Q: What is the target, and where does the binder sit?

A: It is an Lrp/AsnC family transcriptional regulator from Actinomycetota. The binder, an antibody Fv, covers a patch of helices, strands and loops. All structures and binding effects here are computed predictions, presumably reasonable but not measured.

Q: Here are the sequences, numbered sequentially along each chain.

Target: MVRAYVLIKVESGRTRDIIELLRELPTVERADSVTGPIDIIALVNADDPRALADLIFRSVQTMQGVKETDTRIVVDG

Starting binder: VH: EVQLVESGGGLVKPGGSLKLSCAASGFPVSILWMSWVRQSPEKRLEWVAEVRPDGDRKYYPDTLTGRFTISRDNAKNTLYLEMTSLRSEDTAMYYCASRGISRDYWGQGTLVTVSA VL: DIVMTQSPSSLAVSVGEKVTMSCRSSQSLLRELLGHNLLAWFQQKPGQSPKMLIYWASDRASGVPDRFTGSGSGTDFTLTISSVQAEDLAVYYCKQSLRGPTFGGGTKLEIK

Computed backbone of the complex, before any changes:
């Protein structure tokens, strides 16, 4: 299992919709709206680094209203 | 090397109760969607319960309202299904399952027989 | 509440033949903002638990051979096996996960 924080910027007014979509993904453990320059932080789990990349590129980045993602893999948790 | 092992099945009379266990290894049960799926003697598959990691939210089909309860014990890394007011139509093989996006994990199943 | 209907209920083919089977849902399975149809195909070999073959209507699960192809969208979906092999003897189920997961009744594939 690979664990990561995904920092997500979304289009104005889309934060709640994107959180709901993230929570529909089986690999998303939690998703929270946060203050500051990033709109959402998601905690995700994947089988391996390839599965993590697929999640990001094929599920998260393709959501309508997602502008940017920045993925931080957990190395000591 | 994810493994799910169900236990606790057996013969029970109508109106009885039974608690199934699913011991997980290779991952914490707290981080994935966990579910129970049953298969009737006629080989029909039916989802019966699901618990999600976010807020520990629990979901059941309307047809099973109030009789089945899913839970998990993170310290024991174990998922449970508590079944009450059992009926003959609840006779099935009960599978524990976990979901990723591109892969799923299933146990071998535990047989529940409800018969007078 | 979403009804999944599979056809045919059974079929028998020889090794090397092409097989198609269908799955129809009572509602569209497209999750529009996500951009995916929430339809999966499962294989259950005799004496085994189910195993996911296809997710999001057309994506192969890890380790699934190229001969398995999922297609369709909305309410009509097809599983195709381009060249059936002996180990493909199984019951095949479709499943929706848009609202409270439900399974189709299955298609039994037999090898002559």

The first step mutates light-chain leucine 34, which touches target Leu25 and Met63, to phenylalanine. Is that an improvement?

A: Yes, a predicted improvement, so it becomes the incumbent, the design that mutations build on. The ring keeps both contacts and adds target Leu21 and Ser59, probably filling this largely hydrophobic patch better.

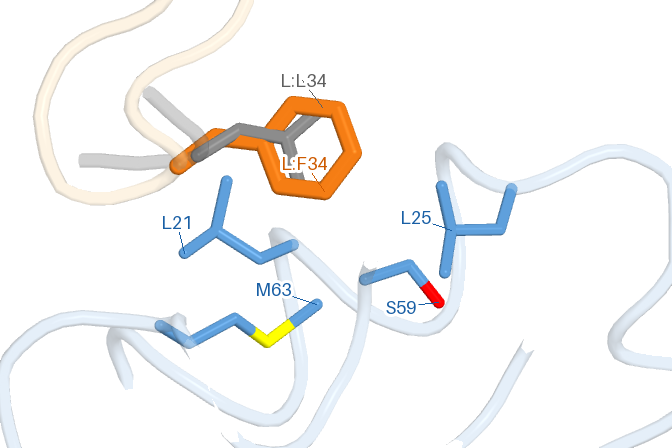
Light-chain leucine 34 (gray) to phenylalanine (orange), with target Leu21, Leu25, Ser59 and Met63 (blue). Each close-up shows one of several predicted models, with close polar atoms joined by dashes; the discussion ignores those that don't recur across predictions.

Q: Heavy-chain Trp33 lies against target Glu24, Leu25 and Pro26; light-chain Arg31 touches target Leu21 and salt-bridges Glu24. Would tryptophan 33 to phenylalanine plus arginine 31 to histidine strengthen the grip?

A: No, the modelled grip weakens greatly. Phenylalanine keeps its position's contacts, but histidine loses the salt bridge. That loss may matter, though this step cannot separate the mutations.

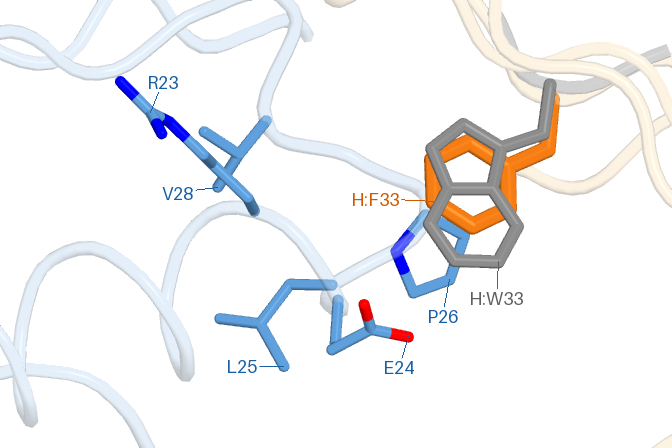
Heavy-chain tryptophan 33 to phenylalanine, with target Glu24, Leu25 and Pro26.

Q: Light-chain Leu33 touches target Asp17 and Gln64, bonding backbone to backbone with the latter. Is leucine 33 to tryptophan expected to increase affinity?

A: No, a large decrease is expected. No reliable pose emerges, so poor accommodation of the bulky ring is only a guess.

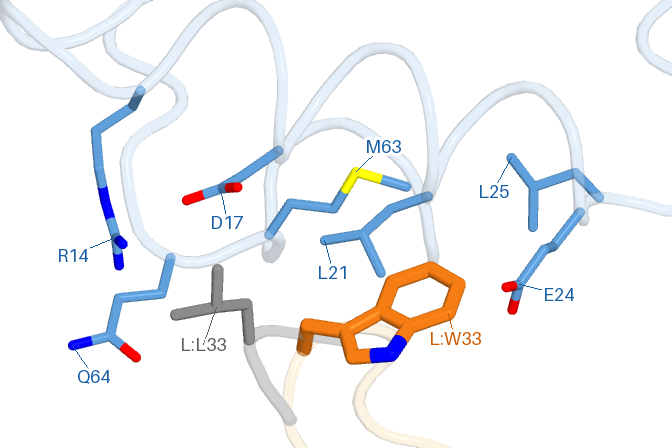
Light-chain leucine 33 to tryptophan, with target Asp17 and Gln64.

Q: Heavy-chain Pro53 meets target Glu29, while heavy-chain Ser102 grazes target Asp47 and Ala51. Does proline 53 to histidine with serine 102 to threonine make a better binder?

A: No, it is predicted to be on par, so the incumbent stays. Histidine hydrogen-bonds to the target backbone at Pro26 and Val28, and threonine to target Asp47, but packing lost elsewhere may offset this.

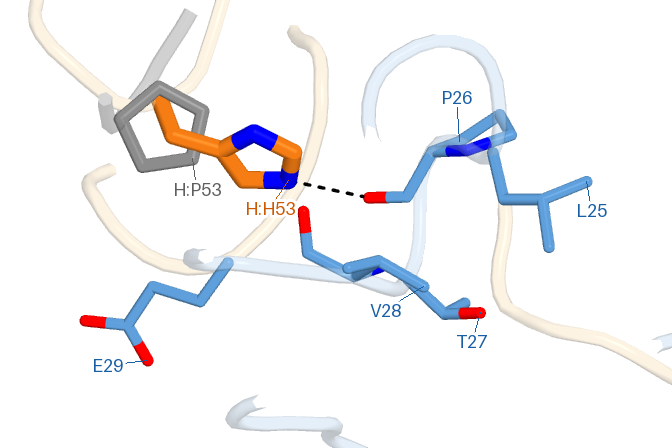
Heavy-chain proline 53 to histidine, with target Pro26, Val28 and Glu29.

Q: Heavy-chain Ile101 rests on target Thr27 and Leu55. Does isoleucine 101 to tyrosine, again with heavy-chain serine 102 to threonine, outperform the incumbent?

A: It does in the prediction, and both mutations carry forward. Tyrosine retains those contacts and hydrogen-bonds to target Asp54 and Arg58, while threonine only brushes target Asp47. A ring with a polar tip plausibly suits this mixed surface, though neither mutation is tested alone.

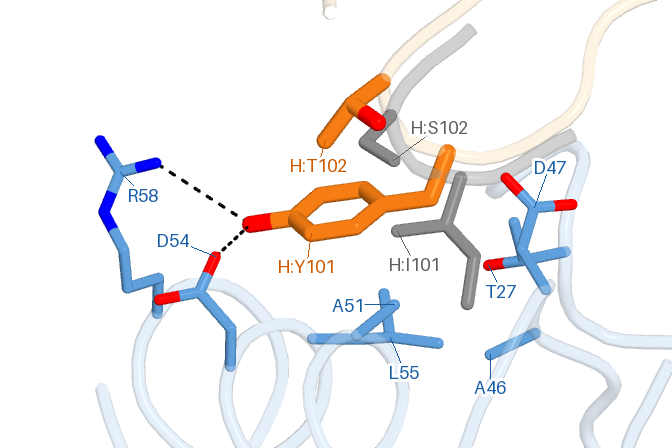
Heavy-chain isoleucine 101 to tyrosine and serine 102 to threonine, with target Asp47, Asp54, Leu55 and Arg58.

Q: How would the binder fare with heavy-chain proline 53, beside target Glu29, mutated to glycine?

A: Likely on par, and proline stays. Glycine scarcely reaches Glu29, suggesting that this contact contributes little.

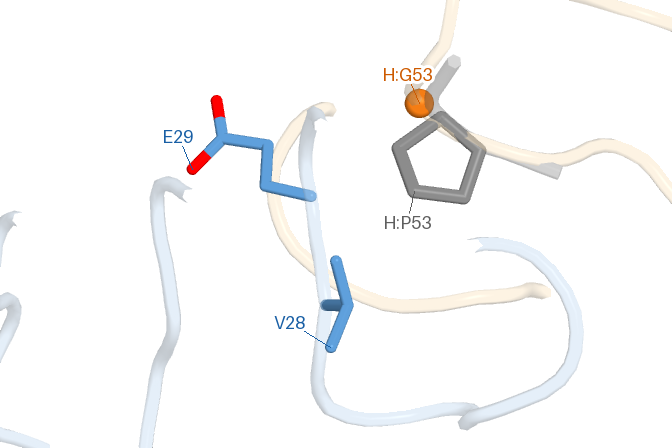
Heavy-chain proline 53 to glycine, with target Val28 and Glu29.

Q: Heavy-chain Ile31 contacts target Glu29 and Asn45, and heavy-chain Leu32 contacts target Met1. Is isoleucine 31 to leucine plus leucine 32 to valine an improvement?

A: No, it is a large predicted setback. Position 31 trades target Glu29 for Arg3, while valine still meets Met1. Heavy-chain Trp33 and Tyr105 lose contacts, so the altered branching may shift how the binder sits.

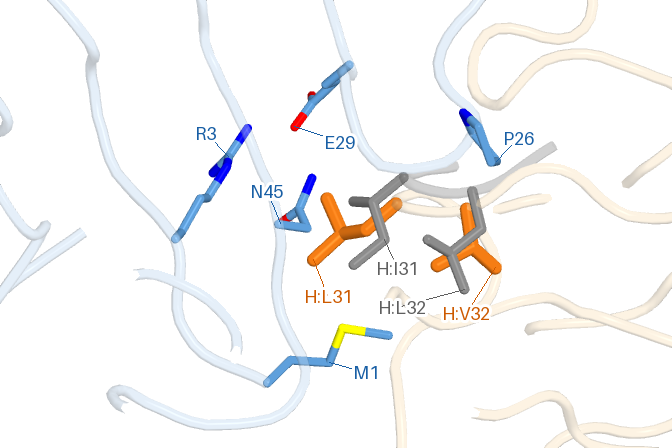
Heavy-chain isoleucine 31 to leucine and leucine 32 to valine, with target Met1, Arg3, Glu29 and Asn45.

Q: Would heavy-chain leucine 32 to serine, at that same contact with target Met1, strengthen the grip?

A: No, predicted binding is far weaker. There is no dependable pose to interpret, but serine may be too small to support this loop.

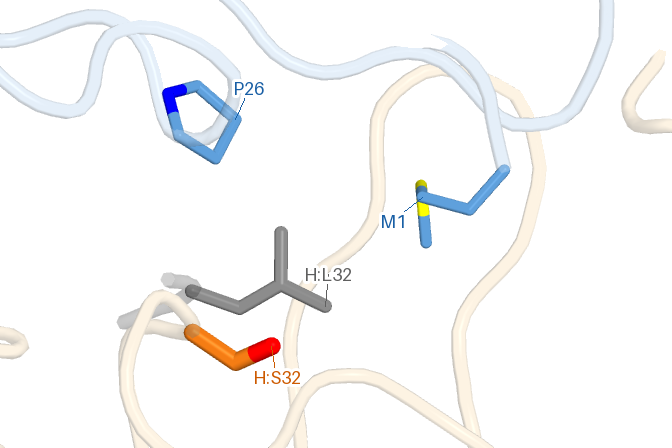
Heavy-chain leucine 32 to serine, with target Met1 and Pro26.

Q: Light-chain Phe34 nestles among target Leu21, Leu25, Ser59 and Met63. Should phenylalanine 34 to glutamine increase affinity?

A: No, a decrease is expected. Glutamine only skims the patch, and light-chain Arg31 loses its salt bridge to target Glu24. A polar amide seems a poor substitute for the hydrophobic ring.

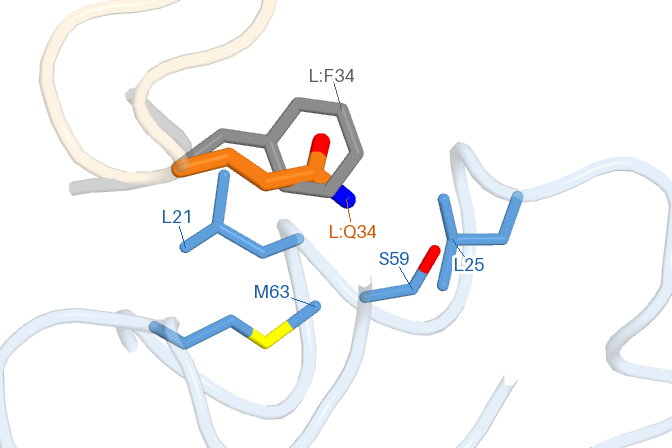
Light-chain phenylalanine 34 to glutamine, with target Leu21, Leu25, Ser59 and Met63.

Q: Does heavy-chain tryptophan 33 to phenylalanine alone, against target Glu24, Leu25 and Pro26, make a better binder?

A: Yes, it is predicted to bind better and becomes the incumbent. The contacts are unchanged and do not explain the gain. This points to light-chain arginine 31 to histidine as the earlier pair's problem, although the incumbent has since changed.

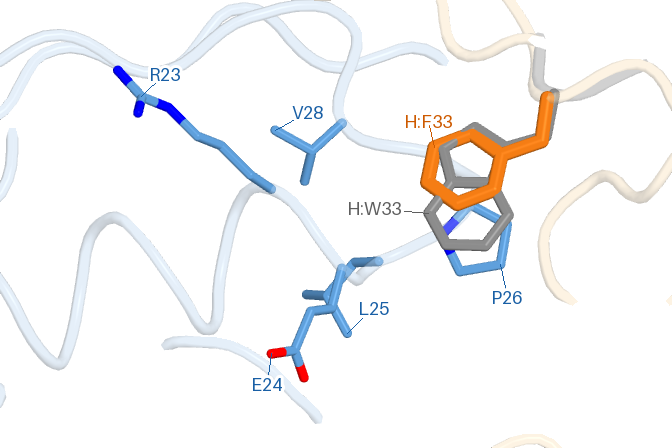
Heavy-chain tryptophan 33 to phenylalanine, with target Glu24, Leu25 and Pro26.

Q: Light-chain His36 hydrogen-bonds to the backbone of target Arg58. Does histidine 36 to lysine, with heavy-chain phenylalanine 33 back to tryptophan on its usual patch, outperform the incumbent?

A: No, it is predicted to underperform. Both positions keep their contacts, but light-chain Trp56 comes away from target Arg58. The reversal could account for the decline, leaving lysine's effect uncertain.

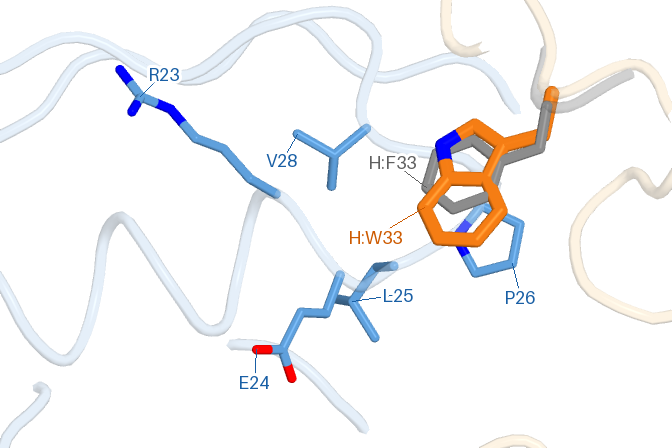
Heavy-chain phenylalanine 33 to tryptophan, with target Glu24, Leu25 and Pro26.

Q: Heavy-chain Arg52 only grazes target Arg23 and Glu24. How would arginine 52 to asparagine fare?

A: Likely worse. Asparagine makes no lasting contact, heavy-chain Phe33 loses target Leu25, and heavy-chain Tyr105 loses its bond to target Asp47. Arginine may help indirectly, by positioning neighbors or attracting Glu24.

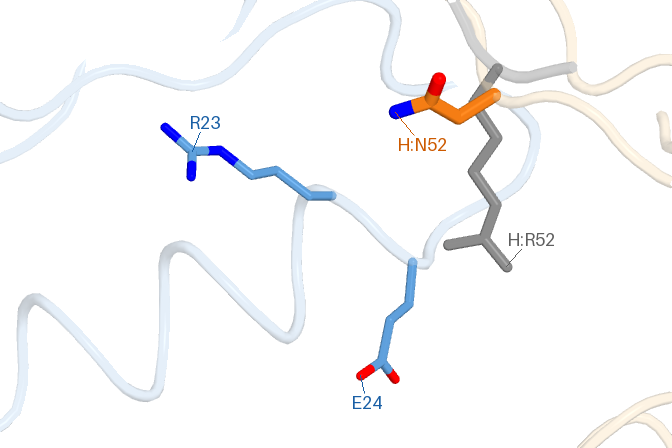
Heavy-chain arginine 52 to asparagine, with target Arg23 and Glu24.

Q: Heavy-chain Arg103 forms a salt bridge with target Asp47. Is arginine 103 to glycine an improvement?

A: No, the prediction is far worse. Glycine has no stable hold on the target, although heavy-chain Tyr101 gains bonds to the target backbone. Losing the charge pair, and perhaps loosening the loop, probably outweighs these.

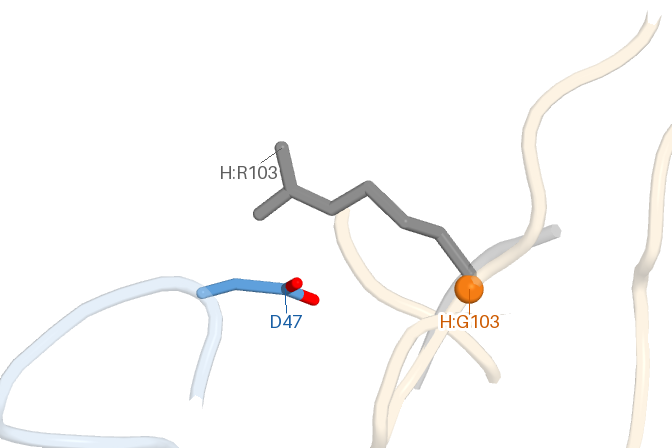
Heavy-chain arginine 103 to glycine, with target Asp47.

Q: Heavy-chain Leu32 now just brushes target Met1 and Pro26. Would leucine 32 to lysine strengthen the grip?

A: No, modelled binding stays roughly where it was, and leucine remains. Lysine also brushes Met1. Given the serine result, side-chain size may matter more here than hydrophobicity.

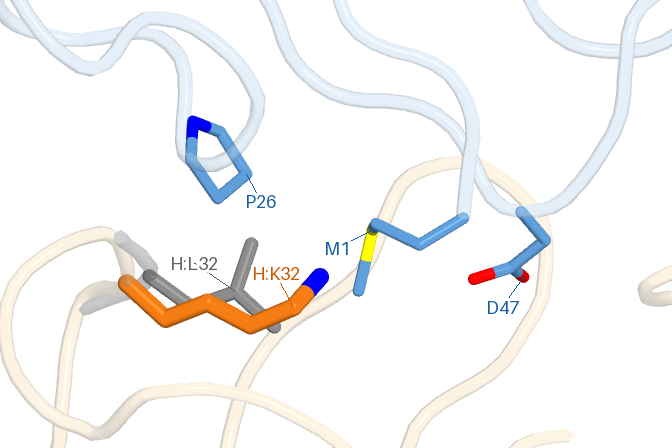
Heavy-chain leucine 32 to lysine, with target Met1 and Pro26.

Q: Heavy-chain Phe33 covers target Glu24 through Pro26, and heavy-chain Pro53 meets target Glu29. Is phenylalanine 33 to tryptophan plus proline 53 to histidine expected to increase affinity?

A: No, a decrease is expected. Tryptophan keeps the contacts, and histidine again bonds to the target backbone at Pro26 and Val28. Those bonds apparently cannot compensate for restoring the larger ring.

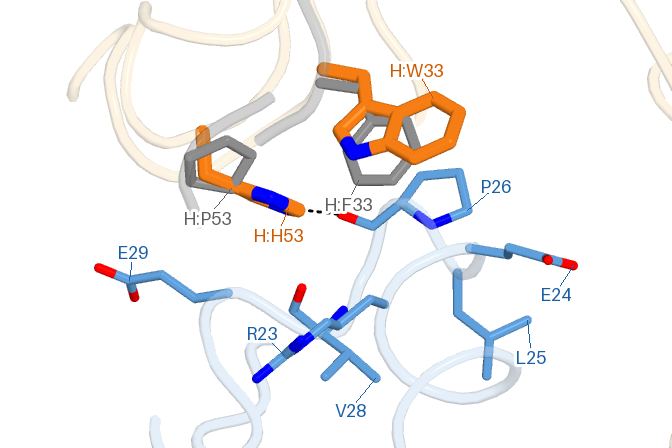
Heavy-chain phenylalanine 33 to tryptophan and proline 53 to histidine, with target Glu24, Pro26, Val28 and Glu29.

Q: Which design comes out best?

A: The one combining light-chain leucine 34 to phenylalanine with heavy-chain tryptophan 33 to phenylalanine, isoleucine 101 to tyrosine and serine 102 to threonine. It is predicted to bind far better than the start, with a confidently modelled interface.

Final binder: VH: EVQLVESGGGLVKPGGSLKLSCAASGFPVSILFMSWVRQSPEKRLEWVAEVRPDGDRKYYPDTLTGRFTISRDNAKNTLYLEMTSLRSEDTAMYYCASRGYTRDYWGQGTLVTVSA VL: DIVMTQSPSSLAVSVGEKVTMSCRSSQSLLRELFGHNLLAWFQQKPGQSPKMLIYWASDRASGVPDRFTGSGSGTDFTLTISSVQAEDLAVYYCKQSLRGPTFGGGTKLEIK

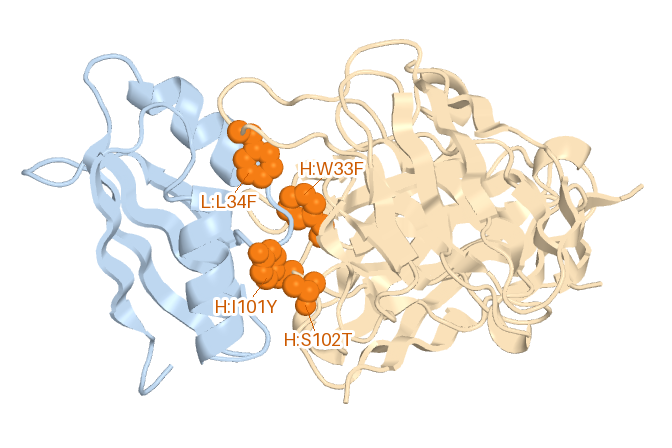
The final complex, with the target pale blue, the binder pale orange and mutated side chains as orange spheres.

Q: What does this target want from a binder?

A: The predictions favor phenylalanine at light-chain 34, against target Leu21, Leu25 and Met63, and phenylalanine over tryptophan at heavy-chain 33. They also favor tyrosine at heavy-chain 101, reaching target Asp54 and Leu55, at least when paired with threonine at 102.

Around these rings, they favor keeping arginines: heavy-chain Arg103 for target Asp47, probably light-chain Arg31 for target Glu24, and heavy-chain Arg52 despite its faint contacts. Heavy-chain 53 tolerates glycine and heavy-chain 32 tolerates lysine.

They disfavor tryptophan at light-chain 33, glutamine at light-chain 34, serine at heavy-chain 32, and leucine with valine at heavy-chain 31 and 32. Extra hydrogen bonds alone do not reliably improve predicted binding.